The target is an HTH merR-type domain-containing protein from Rhizobiaceae.

Target sequence: MSLTTAFIAELIRAANETDKLSPYEISRLLDRSIDTIRDMRRQTGIAGSHRSRDVVIDLQVASARARGLSAAEIRDVLLDAADIIRTLKIVLDGKE

Starting antibody Fv, numbered sequentially along each chain: VH: QITLKESGPTLVKPTQTLTLTCTFSGFSLYSVLIRISWIRQPPGKALEWLASIDVYDEKFYNPSLKSRLTVTKDTSKNQVVLTMTNMDPVDTATYYCARQFTSTFDYWGQGTLVTVSS VL: DIQMTQSPSSLSTSVGDRVTITCRASQDISTHLAWYQQKPGKAPKLLIYDASKLESGVASRFSGSGSGTDFTFTISSLQPEDVATYFCQQHYTGSATFGQGTKLEIK

Predicted structure:
Amino acid sequence: MSLTTAFIAELIRAANETDKLSPYEISRLLDRSIDTIRDMRRQTGIAGSHRSRDVVIDLQVASARARGLSAAEIRDVLLDAADIIRTLKIVLDGKE
Amino acid sequence: QITLKESGPTLVKPTQTLTLTCTFSGFSLYSVLIRISWIRQPPGKALEWLASIDVYDEKFYNPSLKSRLTVTKDTSKNQVVLTMTNMDPVDTATYYCARQFTSTFDYWGQGTLVTVSS
Amino acid sequence: DIQMTQSPSSLSTSVGDRVTITCRASQDISTHLAWYQQKPGKAPKLLIYDASKLESGVASRFSGSGSGTDFTFTISSLQPEDVATYFCQQHYTGSATFGQGTKLEIK
């Protein structure tokens, strides 16, 4: 199992168990997601957005404010991260 | 069965560099929530976290000691290495390697006593 | 840094007694506090995490409570094998900090 595939699974598990993780652990998952998305964007050539709706900005805000987010908000942001990484992985795997 | 074991010198002279190796088994580094961590305990005193490393090679250091510490890993050997420079007699302690999962330390090595004296 | 202060520093009591140890954090750490047992010459053993959750395989006589800055660790009925040093650890931040410990002895 690739490290990226394991991480997608981890994000999905965390989204289903948000009340079992501390805000620090949530922030760690989100920060790793941001790094992963940025790395994969560089590898695939898919650019991020300059507009205020770039998902990476949403992930950064969620990471910084994890203590103040509801379980539902945390779940949604973790699933969004997993979906984007999965999409980028499909593109990356298609190139090689 | 999860195990961790520390190895390295037990006696170091002041100003020398300490290098300790942690060899672990029984688990894999596939989760960002797992770190291999170094913690020390001077005789009769509190535990002090030193450094940690995760699967993505991200490194975490105690801010008060960061300039003296380097942590690295060799995933193929299940080893994590701590280097601590400019040792002083106050650094005499038992040094532990531990698995950190969800920010707590659930498995510990037996520890190795490192004495710093001339 | 989040500083952890334990009390008492030592405690001597009888088998069967209820033991209470407290830990105070220098700032609000919500429920992210762990308790460890360390026997002489041995590595620490995790007993409790998230203030009140028992680690797998830990005896039910051990318990924890609290939130914010004030936390309590309890042994409901002290056993001879519980002689050890007990200490808390905040796991609220990535810079783990530990209490100084409470040495527990039997009279």
């Amino acid at each position: 199992m690739s490290l990226t595939t394991a991480f997608i699974a981890e994000l999905i598990r965390a989204a289903n168990e948000t009340d079992k993780l501390s805000p620090y652990e949530i922030s760690r998952l989100l920060d790793r997601s941001i790094d992963t998305i940025r790395d994969m964007r560089r590898q695939t050539g898919i650019a991020g957005s300059h507009r205020s709706r770039d998902v990476v900005i949403d992930l950064q805000v969620a990471s910084a404010r994890a203590r103040g987010l509801s379980a539902a908000e945390i779940r949604d942001v973790l699933l969004d991260a997993a979906d984007i990484i999965r999409t980028l992985k499909i593109v990356l795997d298609g190139k090689e | 069965q999860i195990t961790l074991k520390e190895s390295g010198p037990t006696l170091v002279k002041p100003t020398q560099t300490l290098t300790l190796t942690c060899t672990f088994s029984g688990f894999s580094l596939y989760s960002v929530l797992i770190r291999i961590s170094w913690i020390r305990q001077p005789p009769g005193k509190a535990l002090e976290w030193l450094a940690s490393i995760d699967v993505y090679d991200e490194k975490f250091y105690n801010p008060s000691l960061k300039s003296r510490l380097t942590v690295t890993k060799d995933t193929s050997k299940n080893q994590v290495v701590l280097t601590m420079t400019n040792m002083d007699p106050v650094d005499t302690a038992t040094y532990y390697c531990a698995r950190q999962f969800t920010s707590t330390f659930d498995y510990w090595g037996q520890g190795t006593l490192v004495t710093v004296s001339s | 840094d989040i500083q952890m202060t334990q009390s008492p520093s030592s405690l001597s009591t009888s088998v069967g007694d209820r033991v209470t140890i407290t830990c105070r954090a220098s700032q609000d750490i919500s429920t992210h506090l762990a308790w460890y047992q360390q026997k002489p010459g041995k590595a620490p053993k995790l007993l409790i995490y998230d203030a009140s959750k028992l680690e797998s395989g830990v005896a039910s006589r051990f318990s924890g409570s609290g939130s914010g800055t004030d936390f309590t660790f309890t042994i409901s009925s002290l056993q001879p094998e519980d002689v050890a040093t007990y200490f808390c650890q905040q796991h609220y931040t990535g810079s783990a900090t530990f209490g100084q410990g409470t040495k527990l002895e039997i009279k």

Every structure and outcome here reflects a computed view of the interface, not a laboratory measurement.

Q: What does G to E at VL position 94 do?

A: The glycine only grazes target Y24. The substitution is predicted to impair binding, so the starting design remains the current lead. The mutant has no reliable modelled pose, and its contacts cannot explain the loss.

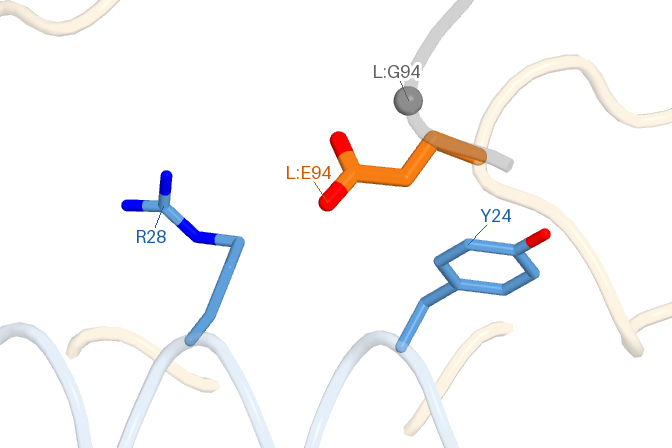
G to E at VL position 94, with the old residue in gray, the new side chain in orange, and target Y24 and R28 in blue. These views use one predicted model apiece and draw its polar contacts as dashes; the text goes by what most predictions agree on, which may be fewer bonds.

Q: What about Y to K at VH position 56, T to L at VH position 102 and G to A at VL position 94?

A: VH Y56 rests against target L3 and R32, VH T102 meets target E25, and VL G94 skims target Y24. This mutant is a poorer predicted binder and is dropped. Its placement is uncertain, but lysine may sacrifice aromatic packing while bringing a like charge toward target R32.

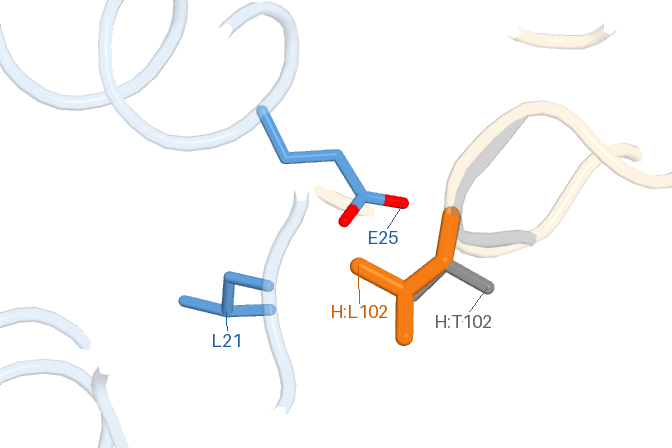
T to L at VH position 102, overlaid on the lead's pose with target L21 and E25.

Q: How do L to W at VH position 33, F to N at VH position 60 and Y to E at VL position 92 fare?

A: VH L33 lies against target E25 and VH F60 against target R28, while VL Y92 touches and hydrogen-bonds to target R67. The set is predicted to impair binding, and the current lead stands. No dependable pose emerges. Losing two aromatic contacts could be responsible, as could crowding by tryptophan.

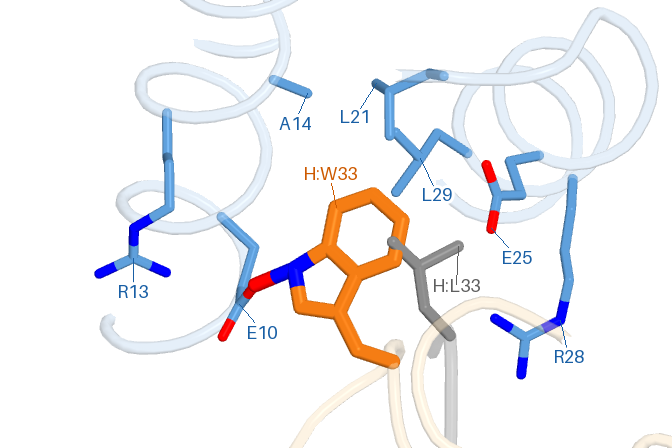
L to W at VH position 33, among target residues including E10, L21, E25 and L29.

Q: What follows from V to L at VH position 32, H to F at VL position 32 and G to E at VL position 94?

A: VH V32 contacts target L29 and R32, and its backbone hydrogen-bonds to target E10. VL H32 sits against target S22, and VL G94 hardly reaches target Y24. The mutant is a better predicted binder and becomes the current lead, carrying all three substitutions forward.

VH L32 keeps the backbone bond and lies against target R28 and L29. VL F32 spreads across target L21, S22 and P23, while VL E94 meets target Y24 and forms a salt bridge with target R28. The unchanged VH L33 gains a backbone hydrogen bond to target E10 and contact with target L21. In exchange, VH D54 loses its salt bridge to target R28, and the hydrogen bonds from VH R35 to target Y24 and from VL Y92 to target R67 disappear.

Fuller nonpolar packing plausibly outweighs these losses. Since VL E94 alone is unfavorable, any benefit from it seems to depend on one or both companion substitutions.

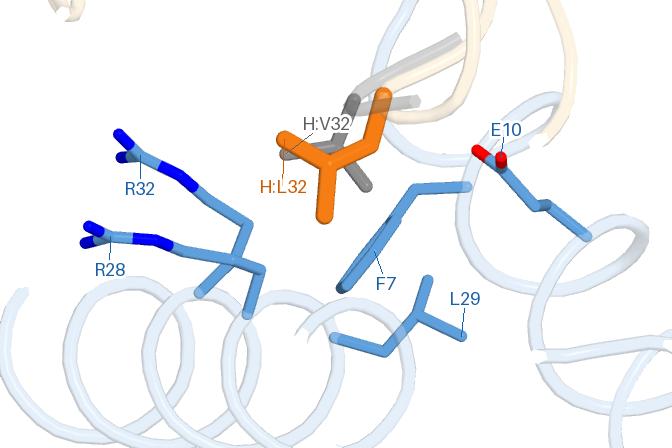
V to L at VH position 32, with target F7, E10, R28, L29 and R32.

Q: What happens with H to R at VL position 91?

A: The histidine lightly brushes target S22 and Y24. Arginine is predicted to impair binding severely and is not kept. The complex is too uncertain to interpret, though a long, charged side chain may fit poorly beside this target loop.

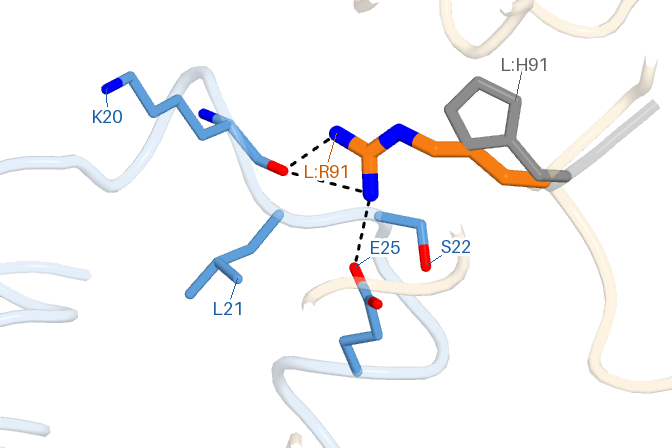
H to R at VL position 91, with target K20, L21, S22 and E25.

Q: And Q to F at VH position 100?

A: The glutamine makes only glancing contact with target Y24. This mutant is a much poorer predicted binder than the current lead. It has no convincing pose, perhaps because the site cannot accommodate a rigid ring in place of a flexible polar group.

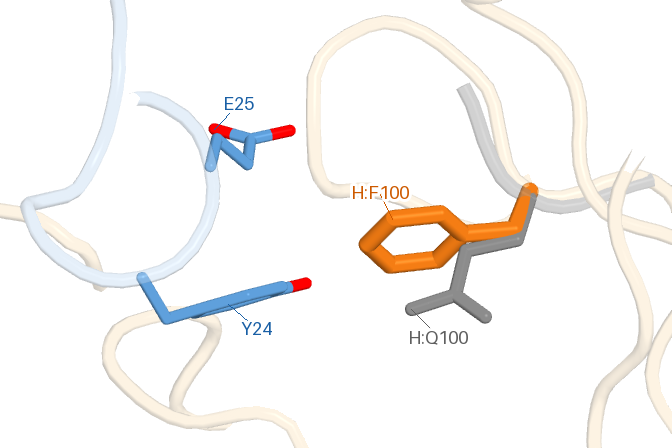
Q to F at VH position 100, overlaid on the lead's pose with target Y24 and E25.

Q: What comes of L to E at VH position 32, S to K at VH position 103 and Y to V at VL position 92?

A: VH L32 touches target R28 and L29 and bonds through its backbone to target E10. VH S103 meets target Y24 and has a backbone hydrogen bond with target E25, while VL Y92 leans on target P23 and R67. The combination is predicted to impair binding greatly and is discarded. With no trustworthy pose, one possible cause is the cost of placing glutamate near target L29 and the acidic E10.

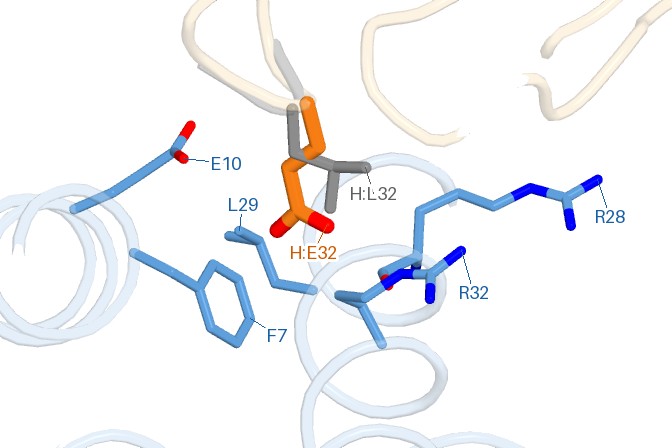
L to E at VH position 32, overlaid on the lead's pose with target F7, E10, R28, L29 and R32.

Q: How does the design respond to Y to T at VH position 30, F to H at VH position 60 and Y to K at VL position 92?

A: VH Y30 just reaches target L3 and A6, VH F60 lies against target R28, and VL Y92 contacts target P23 and R67. The result is a far poorer predicted binder, so the current lead stays. Its geometry is unresolved, but lysine could be repelled by target R67.

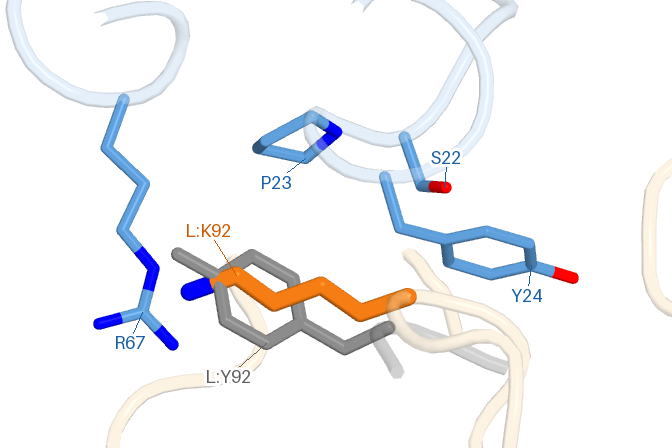
Y to K at VL position 92, overlaid on the lead's pose with target S22, P23, Y24 and R67.

Q: What does F to R at VH position 60 do by itself?

A: The phenylalanine rests on target R28. Replacing it is predicted to impair binding sharply, and it stays. Although the mutant cannot be placed reliably, trading a ring that suits arginine for a second positive charge is a likely cause.

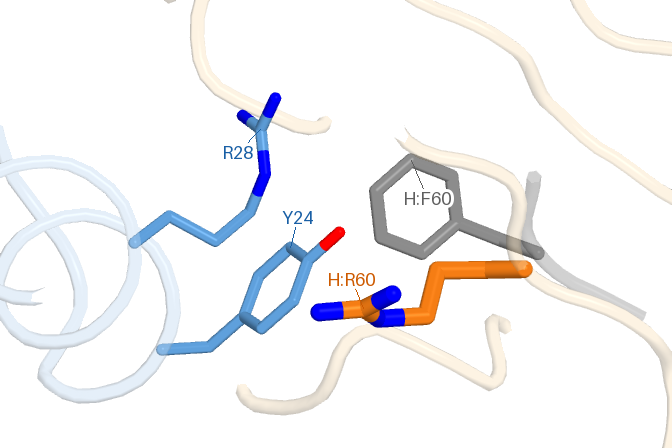
F to R at VH position 60, with target Y24 and R28.

Q: What about S to R at VH position 31, L to W at VH position 32 and Y to V at VL position 92?

A: VH S31 and the backbone of VH L32 hydrogen-bond to target E10. That leucine also meets target R28 and L29, and VL Y92 touches target P23 and R67. This much poorer predicted binder is set aside. No clear pose is found, but two bulky neighbors may crowd the target helix bearing E10.

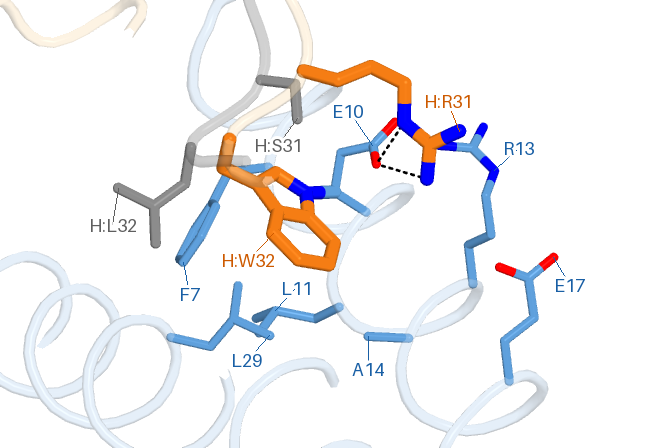
S to R at VH position 31 and L to W at VH position 32, with target residues including F7, E10, R13 and L29.

Q: What is the effect of S to H at VH position 31, S to N at VH position 103 and H to M at VL position 91?

A: VH S31 hydrogen-bonds to target E10, VH S103 engages target Y24 and E25, and VL H91 grazes target S22 and Y24. Together the substitutions are predicted to impair binding heavily, and none is kept. The pose is unreliable, so the contacts leave the cause open.

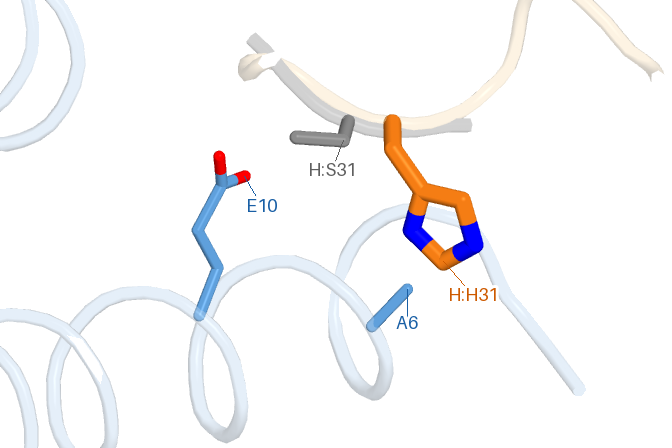
S to H at VH position 31, overlaid on the lead's pose with target A6 and E10.

Q: How do E to D at VH position 58, S to G at VH position 103 and F to H at VL position 32 compare with the current lead?

A: VH E58 forms a salt bridge with target R32, VH S103 contacts target Y24 and E25, and VL F32 covers target L21 through P23. The mutant is a far poorer predicted binder and is dropped. Its arrangement is in doubt, but each replacement is smaller and may give up contact.

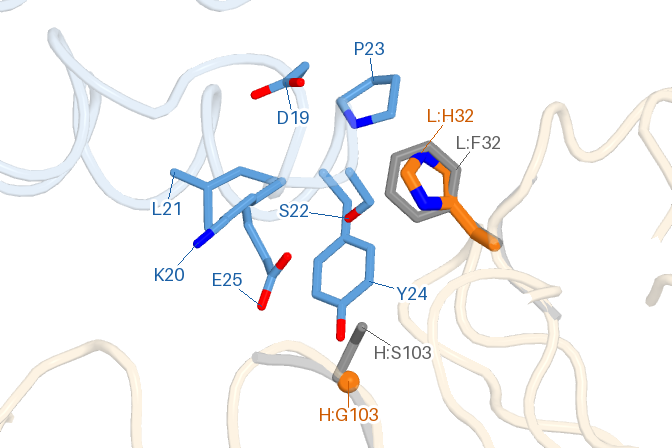
F to H at VL position 32 and S to G at VH position 103, overlaid on the lead's pose with target D19 through E25.

Q: What results from E to Y at VH position 58, K to Y at VL position 53 and E to V at VL position 94?

A: VH E58 and VL E94 pair with target R32 and R28 respectively, while VL K53 brushes target K20. The set is predicted to impair binding greatly, leaving the current lead in place. There is no firm pose, though removing both acidic partners of these arginines is a plausible reason.

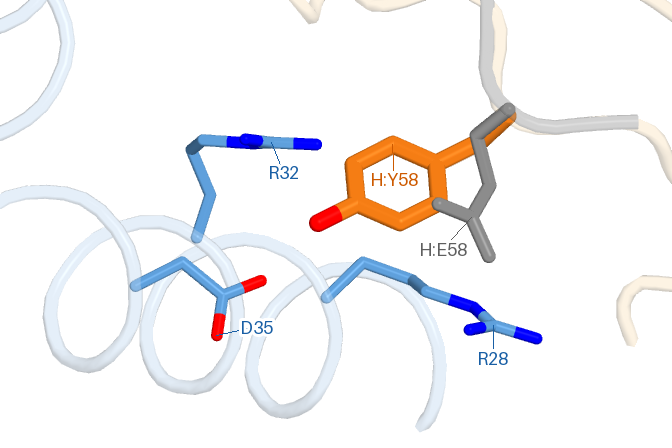
E to Y at VH position 58, overlaid on the lead's pose with target R28, R32 and D35.

Q: What if E to Y at VH position 58 comes with F to Y at VL position 32 and D to M at VL position 50?

A: VH E58 pairs with target R32, VL F32 spans target L21 through P23, and VL D50 skims target K20. This mutant is a much poorer predicted binder and is not retained. Its docking is uncertain, so the loss of acidic groups cannot be separated from the added hydroxyl at VL position 32.

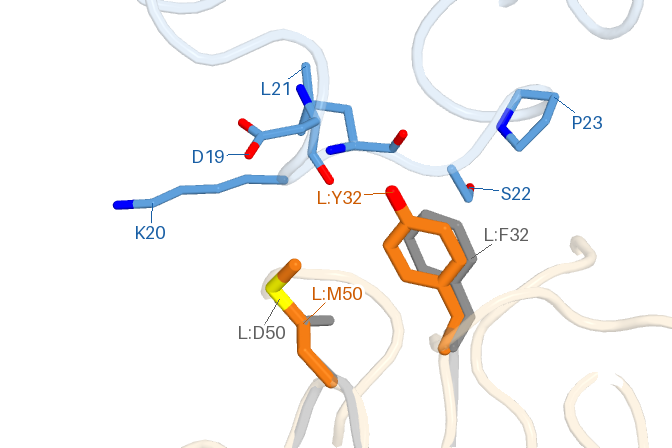
F to Y at VL position 32 and D to M at VL position 50, overlaid on the lead's pose with target D19 through P23.

Q: What happens with S to L at VH position 31?

A: The serine hydrogen-bonds to target E10. Leucine is predicted to improve binding greatly, and this mutant becomes the current lead. VH L31 now nestles against target E10 without that bond, and neighboring VH L32 gains contact with target F7. The substitution stands alone and so earns the credit. Added nonpolar packing probably outweighs the lost bond, especially as target E10 keeps backbone partners at VH positions 32 and 33.

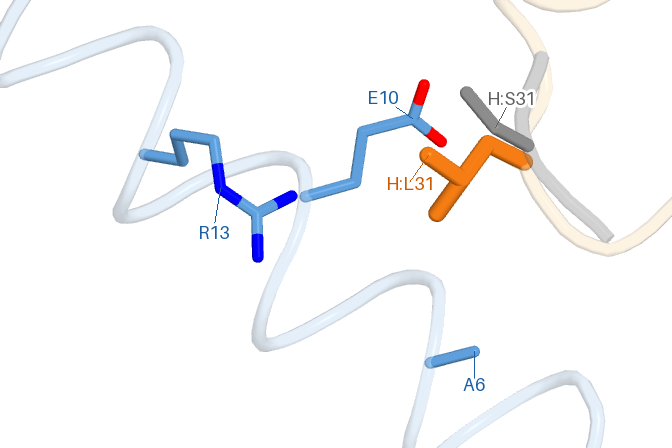
S to L at VH position 31, with target A6, E10 and R13.

Q: Which design is best overall?

A: It carries VH L31, VH L32, VL F32 and VL E94, and is a far better predicted binder than the start, with a confidently modelled interface.

Its sequence: VH: QITLKESGPTLVKPTQTLTLTCTFSGFSLYLLLIRISWIRQPPGKALEWLASIDVYDEKFYNPSLKSRLTVTKDTSKNQVVLTMTNMDPVDTATYYCARQFTSTFDYWGQGTLVTVSS VL: DIQMTQSPSSLSTSVGDRVTITCRASQDISTFLAWYQQKPGKAPKLLIYDASKLESGVASRFSGSGSGTDFTFTISSLQPEDVATYFCQQHYTESATFGQGTKLEIK

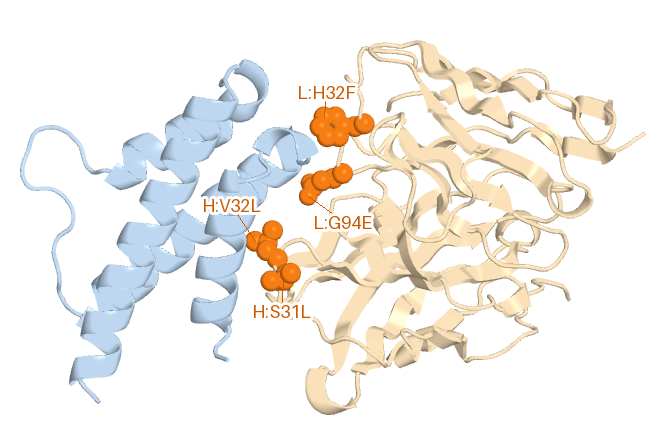
The whole final complex, with the target in pale blue, the binder in pale orange and side chains that differ from the start as orange spheres.

Q: What does this target want from a binder?

A: The predictions favor leucines at VH positions 31 to 33, packing around target F7, E10, L21 and L29 while the backbone hydrogen-bonds to E10. They favor aromatic rings elsewhere: VH Y56 on target L3 and R32, VH F60 on target R28, VL F32 on target L21 and S22, and VL Y92 on target P23 and R67. A small serine at VH position 103 fits against target Y24 and E25. Glutamate at VL position 94 pairs with target R28, but is favored only in designs that also have VH L32 and VL F32.

The clearest things to avoid are arginine at VH position 60 or VL position 91 and phenylalanine at VH position 100. More tentatively, since the evidence comes from combined substitutions, the predictions disfavor glutamate or tryptophan at VH position 32 and replacing VH E58, VH S103 or VL Y92.